Minibinder designs against the 16S rRNA methyltransferase RsmD

The target was 16S rRNA (guanine(966)-N(2))-methyltransferase RsmD from Bacillota.

Target sequence: MRVIAGEKRGKKLMSFPGEKIRPTTDKVKGAIFNSLQSEVREAKVFVDLFAGTGAMGIEALSRGVETAYFFDLSGDSIQIIKKNLALTGYETRAKVFNLSAEKGLEWLYKNKVNCDIIFMDPPYAQGEETISFIETISEKEILSGNGKLVIESKKSVIMPIEKKNLMCYKSKKYGITTVSYYAGENYE

Starting binder sequence: SVEEETFIYNLSKARERRRARETIREVKEEMRELARRGLESDMMLKFTTKNGRPILLIIVDKEVQ

Predicted complex (target, then binder):
Amino acid sequence: MRVIAGEKRGKKLMSFPGEKIRPTTDKVKGAIFNSLQSEVREAKVFVDLFAGTGAMGIEALSRGVETAYFFDLSGDSIQIIKKNLALTGYETRAKVFNLSAEKGLEWLYKNKVNCDIIFMDPPYAQGEETISFIETISEKEILSGNGKLVIESKKSVIMPIEKKNLMCYKSKKYGITTVSYYAGENYE
Amino acid sequence: SVEEETFIYNLSKARERRRARETIREVKEEMRELARRGLESDMMLKFTTKNGRPILLIIVDKEVQ
């Protein structure tokens, strides 16, 4: 997989051992960031709650976001994220945590991090778990005033139109994957 | 292949109604551009109610290469 655009465009990133590299994954990443062009230009803080290889957060940094937060429960993921940050030279603009998404959200709340873009690609997403994350992010006011929550899910998962003060304003399907975009009621 | 995009608007808000009109205009222009390239597209409007509020879904299907 590669950085699609920005300062490190074309830089190859490490994947998990045995993982197939797929052009469709880069296509979906590119499409998400094209949908967020103005948000990324203005964003200071990007959060990846299920960071994996760190590809999403690194793409955000390459496109000009000031700081990226990476959360993953897997120690193997943390090792790959750190290697990819070293490969791209983004170590000083990244904060990497071996924490679950739930504990990551708690950490962000306790530390008063004002998140402009939050990305979620949970590997075992069920509707109830996804709804719980949307509710927590809304109730704890973790998103900035114009912040966006972006959720990648399987097409078979029914995503809510609204939960608490967050409303889905756009949804796009890519093969078996859906990307859902949430904002607060008064977003610009 | 065909990709689907859905835009969702709360029609009780003037800002949302304005955004919905802008989206329809932009989608129509994109559909004309796809047609010039020999690619198919479709736009569907669905109206529903959520918690007593009128919600518009604009569902766009596009053929992609």
């Amino acid at each position: 997989m590669r950085v699609i655009a920005g300062e490190k465009r074309g830089k190859k990133l490490m994947s998990f051992p045995g993982e197939k590299i797929r052009p469709t994954t880069d296509k979906v990443k590119g499409a998400i960031f094209n949908s967020l062009q103005s948000e990324v230009r203005e964003a200071k803080v990007f959060v990846d709650l299920f960071a994996g290889t760190g590809a999403m957060g690194i793409e955000a940094l390459s496109r000009g976001v000031e700081t990226a937060y990476f959360f993953d429960l897997s120690g193997d993921s943390i090792q790959i994220i750190k290697k990819n940050l070293a490969l791209t030279g983004y170590e000083t603009r990244a904060k990497v945590f071996n924490l679950s998404a739930e504990k990551g959200l708690e950490w962000l709340y306790k530390n008063k991090v004002n998140c402009d873009i939050i990305f979620m690609d949970p590997p075992y997403a069920q509707g109830e778990e996804t709804i719980s994350f949307i509710e927590t992010i809304s109730e704890k006011e973790i998103l900035s005033g114009n912040g966006k929550l972006v959720i990648e899910s399987k097409k078979s998962v029914i995503m809510p139109i609204e939960k608490k003060n967050l409303m889905c304003y756009k949804s796009k399907k890519y093969g078996i994957t859906t990307v859902s975009y949430y904002a607060g009621e008064n977003y610009e | 292949s065909v990709e689907e995009e859905t835009f969702i608007y709360n029609l009780s808000k003037a800002r949302e109604r304005r955004r919905a009109r802008e989206t329809i205009r932009e989608v129509k222009e994109e559909m004309r551009e796809l047609a010039r390239r020999g690619l198919e597209s479709d736009m569907m409007l669905k109206f529903t109610t959520k918690n007593g509020r009128p919600i518009l879904l604009i569902i766009v299907d596009k053929e992609v290469q």

All structures and binding effects described here were predicted by computation, and none is an experimental measurement.

1. The swap R15M, made in the starting design, was computed to be unfavorable. In the binder's first helix, R15 had only grazed the target loop residues E185, N186 and Y187. With methionine there, the binder could not be placed reliably, and those faint contacts did not explain why. The starting design remained the parent, the best design so far.

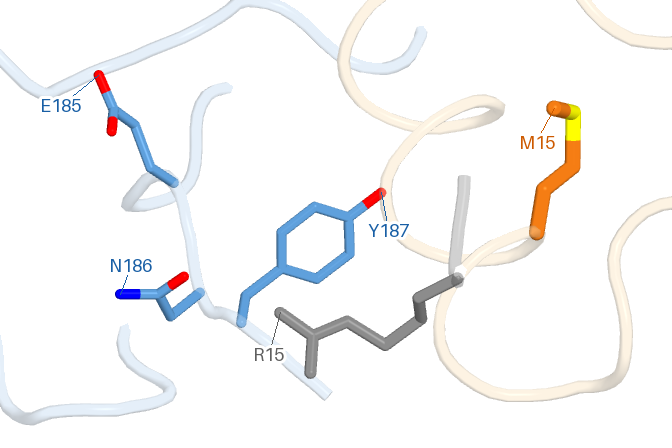
R15M laid onto the parent's pose near target E185, N186 and Y187, with the old side chain gray, the new one orange and target residues blue. Dashes in these pictures mark polar contacts in a single prediction; only those that persist from model to model count as bonds in the text.

2. E3W/E4D gave a poorer predicted binder and was dropped. On the binder's first strand, E3 had formed salt bridges with target K27 and K172, while E4 had met target K173 through both backbone hydrogen bonding and a salt bridge. The variant's position on the target was uncertain. Removing one acid and shortening the other may have weakened pairing with these lysines.

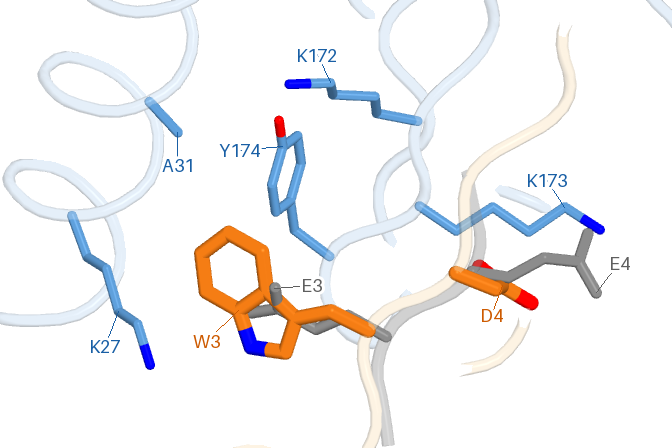
E3W/E4D with target K27, A31, K172, K173 and Y174.

3. With R19Y, predicted affinity was lower, and the parent was kept. R19, in the binder's first helix, had rested against target Y187 and hydrogen-bonded to it, including to its backbone. A rigid ring may be a poor substitute for arginine's long, flexible hydrogen-bond donor, but the variant gave no dependable bound structure in which to check this.

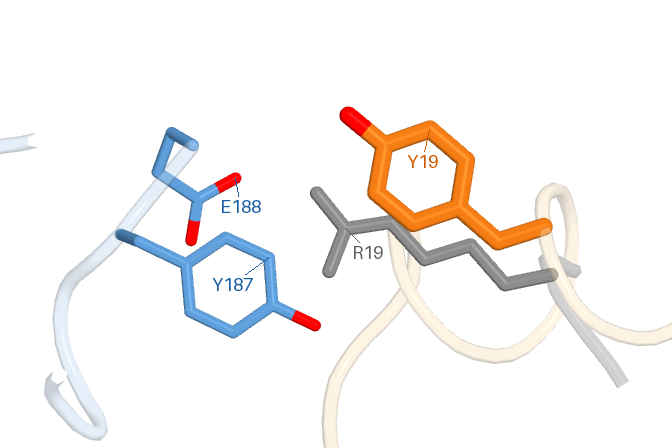
R19Y with target Y187 and E188.

4. K62R was computed to be favorable and became the parent. On the binder's third strand, arginine left a positive charge near target K172, just as lysine had. Elsewhere, binder E3 lost its salt bridge to K172, and binder R19 lost its hydrogen bond to the backbone of target Y187. These contacts did not account for the gain.

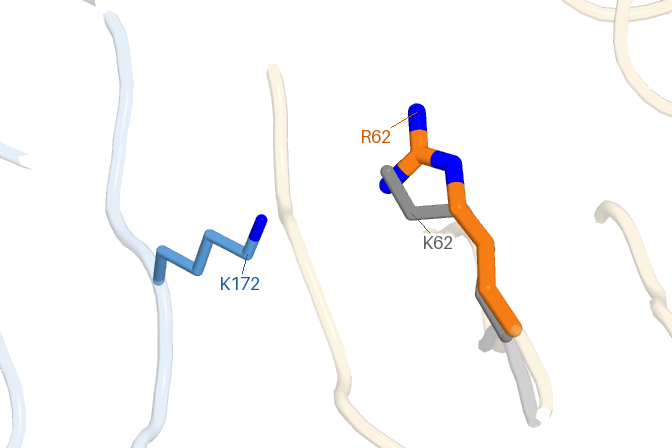
K62R with target K172.

5. E16Q/T48I made a better predicted binder, and both swaps were carried forward. Binder position 16, in the first helix, gave up a marginal contact with target Y187, while I48 on the second strand came just within reach of target I161. Binder K13 also gained a hydrogen bond to the backbone of target E185, and binder I55 settled against target M167. Added nonpolar contact and less negative charge near an acidic target loop could each have helped, but neither swap was tested alone.

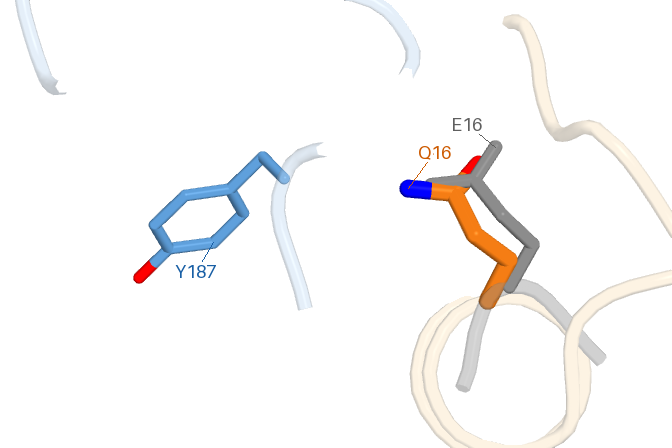
E16Q with target Y187.

6. For V2I/N51K, predicted affinity was higher, making this design the parent. Neither valine nor isoleucine at binder position 2 engaged the target consistently. In a binder loop, N51 had hydrogen-bonded to target E162, whereas K51 only brushed target E162 and K164. Attraction between the lysine and the glutamate was plausible, though the contacts offered no clear explanation and the credit belonged to the pair of swaps.

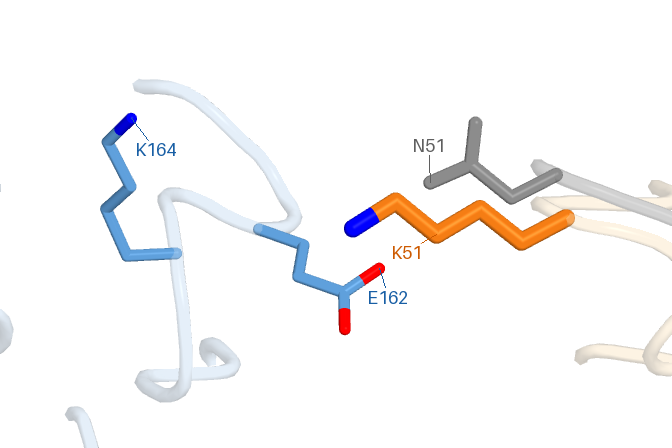
N51K with target E162 and K164.

7. E3W on its own was computed to be unfavorable and was not kept. Binder E3 had formed a salt bridge with K27 in a target helix, while the tryptophan lay against target strand residues K172 and Y174. Binder R62 also ceased to sit near the like charge of K172. Neither change seemed to make up for the lost ion pair, suggesting that charge mattered more here than surface covered.

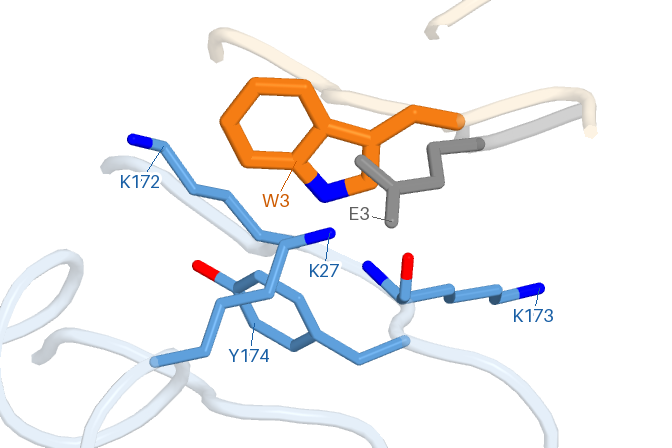
E3W with target K27, K172, K173 and Y174.

8. R53F produced a far poorer predicted binder, so the parent stood. R53, on the binder's third strand, had made a salt bridge with target loop residue E162. Phenylalanine had no charge to offer and found no lasting contact. Binder I55 also came away from target M167, and binder R62 from target K172. Loss of the salt bridge was the likely main cost.

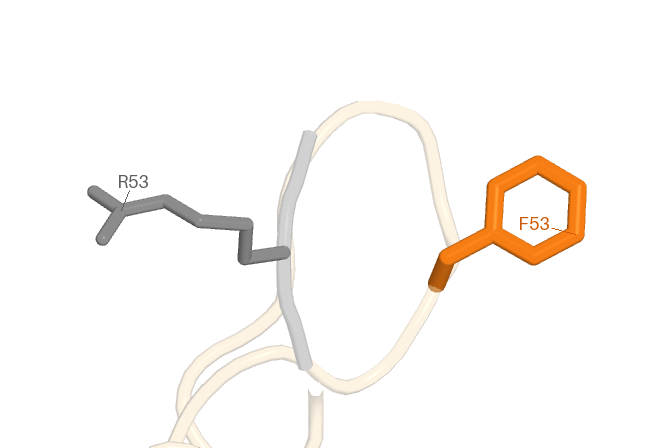
R53F with the parent laid onto the new pose and no target residue close enough to be drawn.

9. With R19A/R53P, predicted affinity was much lower, and both swaps were discarded. In the parent, binder R19 had leaned on target E188 and binder R53 had paired with target E162. Neither replacement held a contact with the target. Proline may also have disturbed the strand, since it lacks a backbone amide hydrogen, but the loss could not be divided between the swaps.

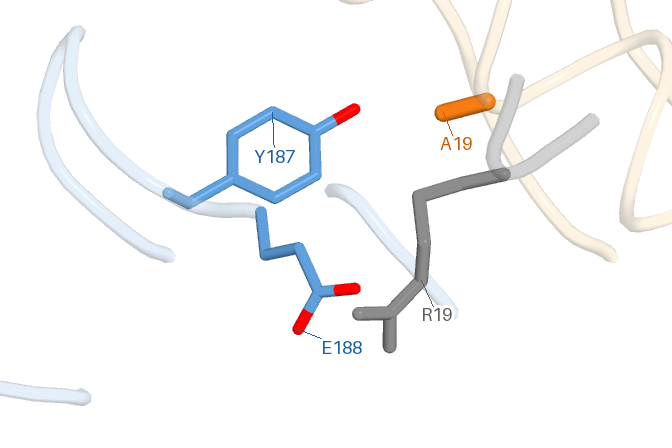
R19A with target Y187 and E188.

10. E29R left predicted affinity essentially unchanged and was not adopted. This position in the binder's first helix had no persistent target contact with either side chain, which probably explained why even a charge reversal mattered so little.

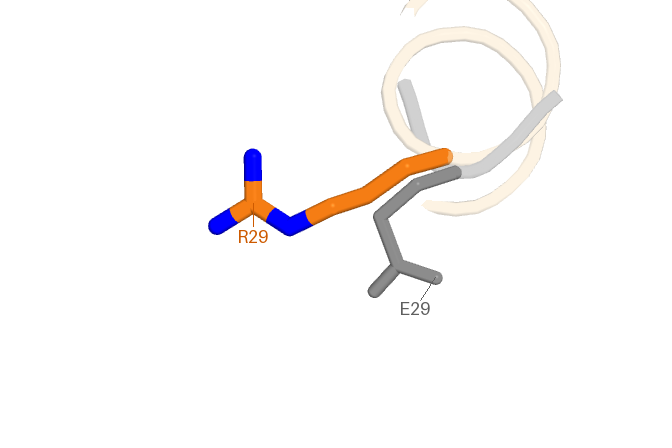
E29R, with no target residue close enough to be drawn.

11. Q16R/F47Y was computed to be strongly unfavorable, and the parent was retained. In that parent, binder Q16 hydrogen-bonded to the backbone of target Y187, while F47 on the binder's second strand made no regular contact with the target. No trustworthy placement emerged for the variant. Arginine might have disrupted the hydrogen bond, or the tyrosine hydroxyl might have unsettled the binder's own fold.

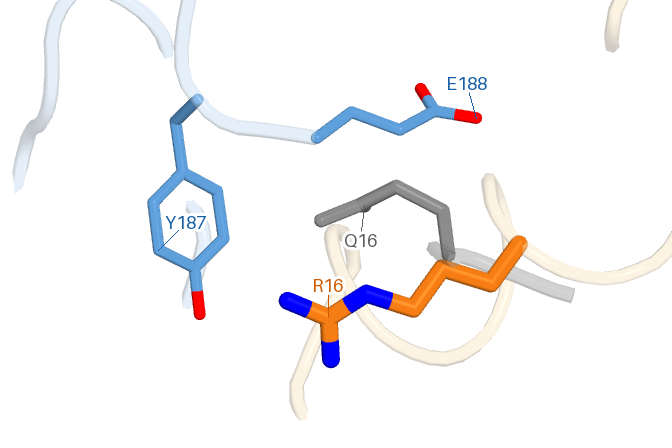
Q16R with target Y187 and E188.

12. R53M was a poorer predicted binder and was set aside. The salt bridge from binder R53 to target E162 disappeared, and methionine established nothing in its place. Since methionine is also long and flexible, the result pointed, as in design 8, to the value of the positive charge.

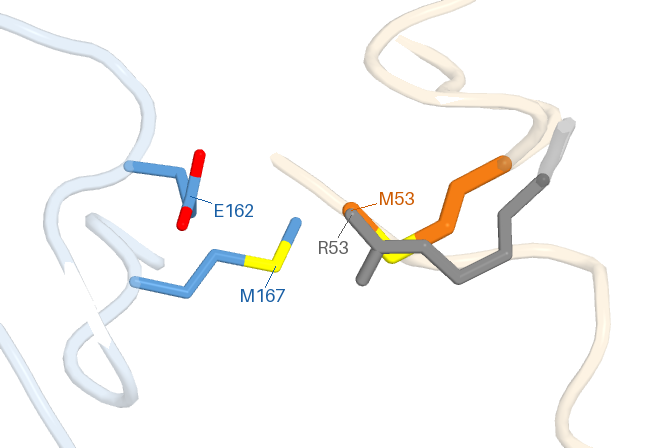
R53M with target E162 and M167.

13. For K13N/R53Y, predicted affinity was far lower, leaving the parent in place. Binder loop residue K13 had hydrogen-bonded to the backbone of target E185, which the shorter asparagine scarcely reached. Tyrosine at binder position 53 lost the salt bridge to target E162. The result matched the other replacements of R53, so any separate cost of K13N remained unknown.

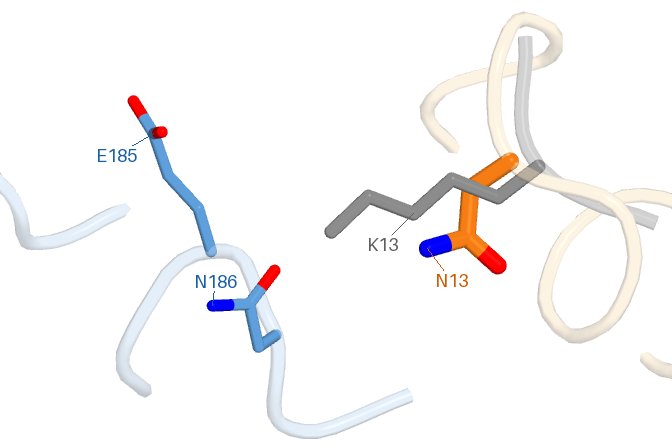
K13N with target E185 and N186.

14. K50L was computed to be favorable and was carried forward. On the binder's second strand, K50 had made only glancing contact with target E162, whereas leucine nestled against target I161. A nonpolar side chain meeting a nonpolar partner was apparently worth more than a charge that had formed no salt bridge.

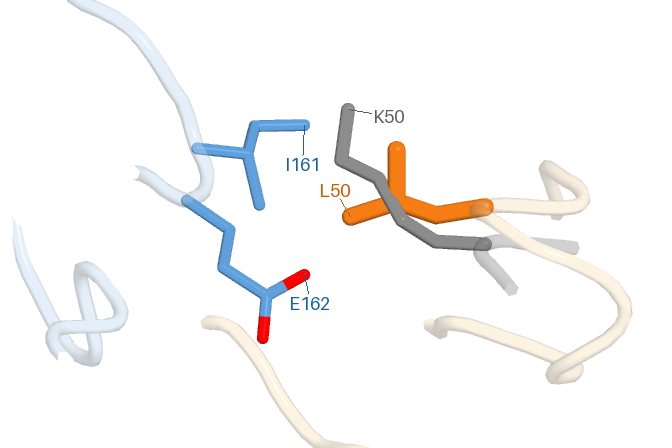
K50L with target I161 and E162.

15. R15A/D42S yielded a better predicted binder, which became the parent. Binder R15 had by now formed a salt bridge with target E188, and alanine gave this up while staying in contact. Position 42, on the binder's second strand, had no stable target contact before or after. Binder K13 and Q16 gained hydrogen bonds to the backbone of target Y187, and Q16 also came to rest against E188. A small residue at position 15 may have let this target loop fit more closely, as the bulkier methionine of design 1 perhaps could not, although D42S may have contributed too.

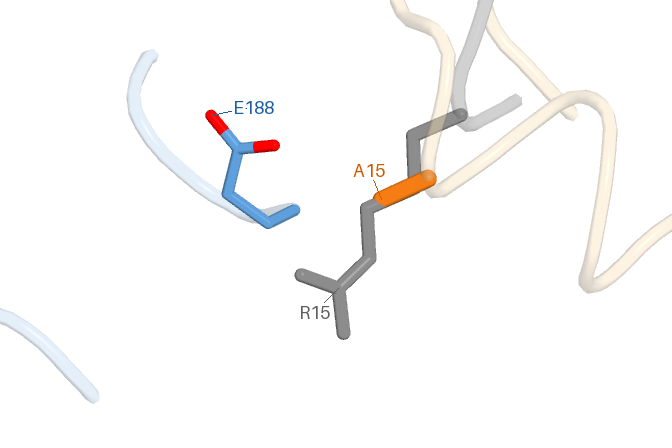
R15A with target E188.

16. With E4D alone, predicted affinity was lower, and the swap was not kept. Binder D4 preserved the backbone hydrogen bonding and close contact with target K173 but lost the salt bridge to it, probably because aspartate is one methylene shorter than glutamate. Binder E3 regained a salt bridge to target K172, which evidently did not compensate.

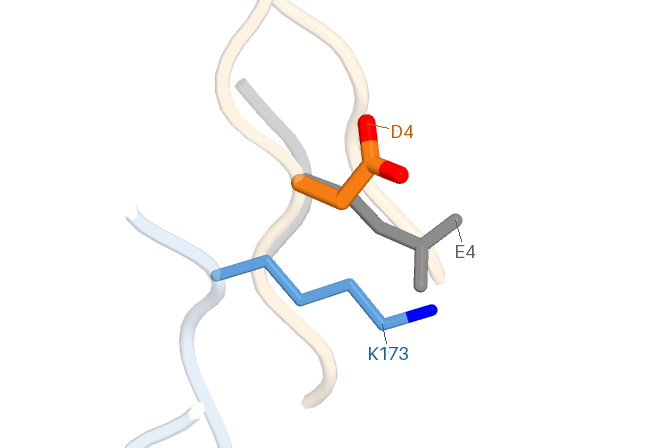
E4D with target K173.

The best design overall was design 15, which carried V2I/R15A/E16Q/D42S/T48I/K50L/N51K/K62R. It was a far better predicted binder than the start, and its interface was modelled with confidence.

Final binder sequence: SIEEETFIYNLSKAAQRRRARETIREVKEEMRELARRGLESSMMLKFITLKGRPILLIIVDREVQ

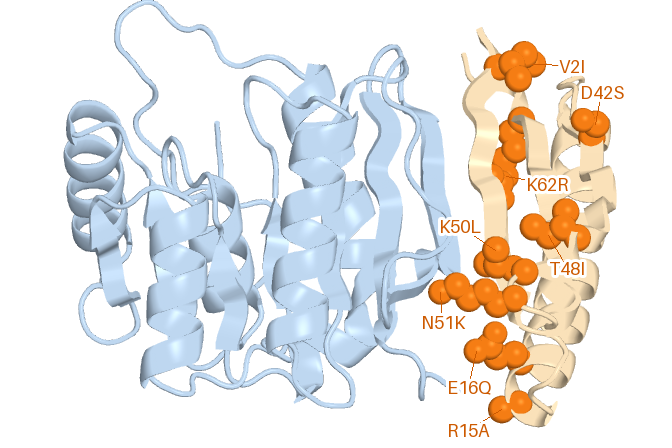
The whole final complex, with the target pale blue, the binder pale orange and the side chains that differ from the start shown as orange spheres.

Against this target, the predictions favored a binder whose first strand paired with the target's strand, with binder E4, T6 and I8 hydrogen-bonded backbone to backbone with target K173, S171 and Y169, respectively. Glutamates suited binder positions 3 and 4, where they reached target K27 and K173. Around target E162, the preference was for positive charge, above all binder R53, joined in the final complex by a salt bridge from binder K51. Nonpolar side chains suited the neighboring surface, with binder L50 against target I161 and binder I55 against target M167.

At the target loop from E185 to E188, the favored design offered hydrogen bonds to the backbone from binder K13, Q16 and R19, beside a small alanine at position 15, though much of that evidence came from paired swaps. The predictions argued against uncharged residues at binder position 53, tryptophan at 3, the shorter acid at 4, methionine at 15, tyrosine at 19 and the combination Q16R/F47Y.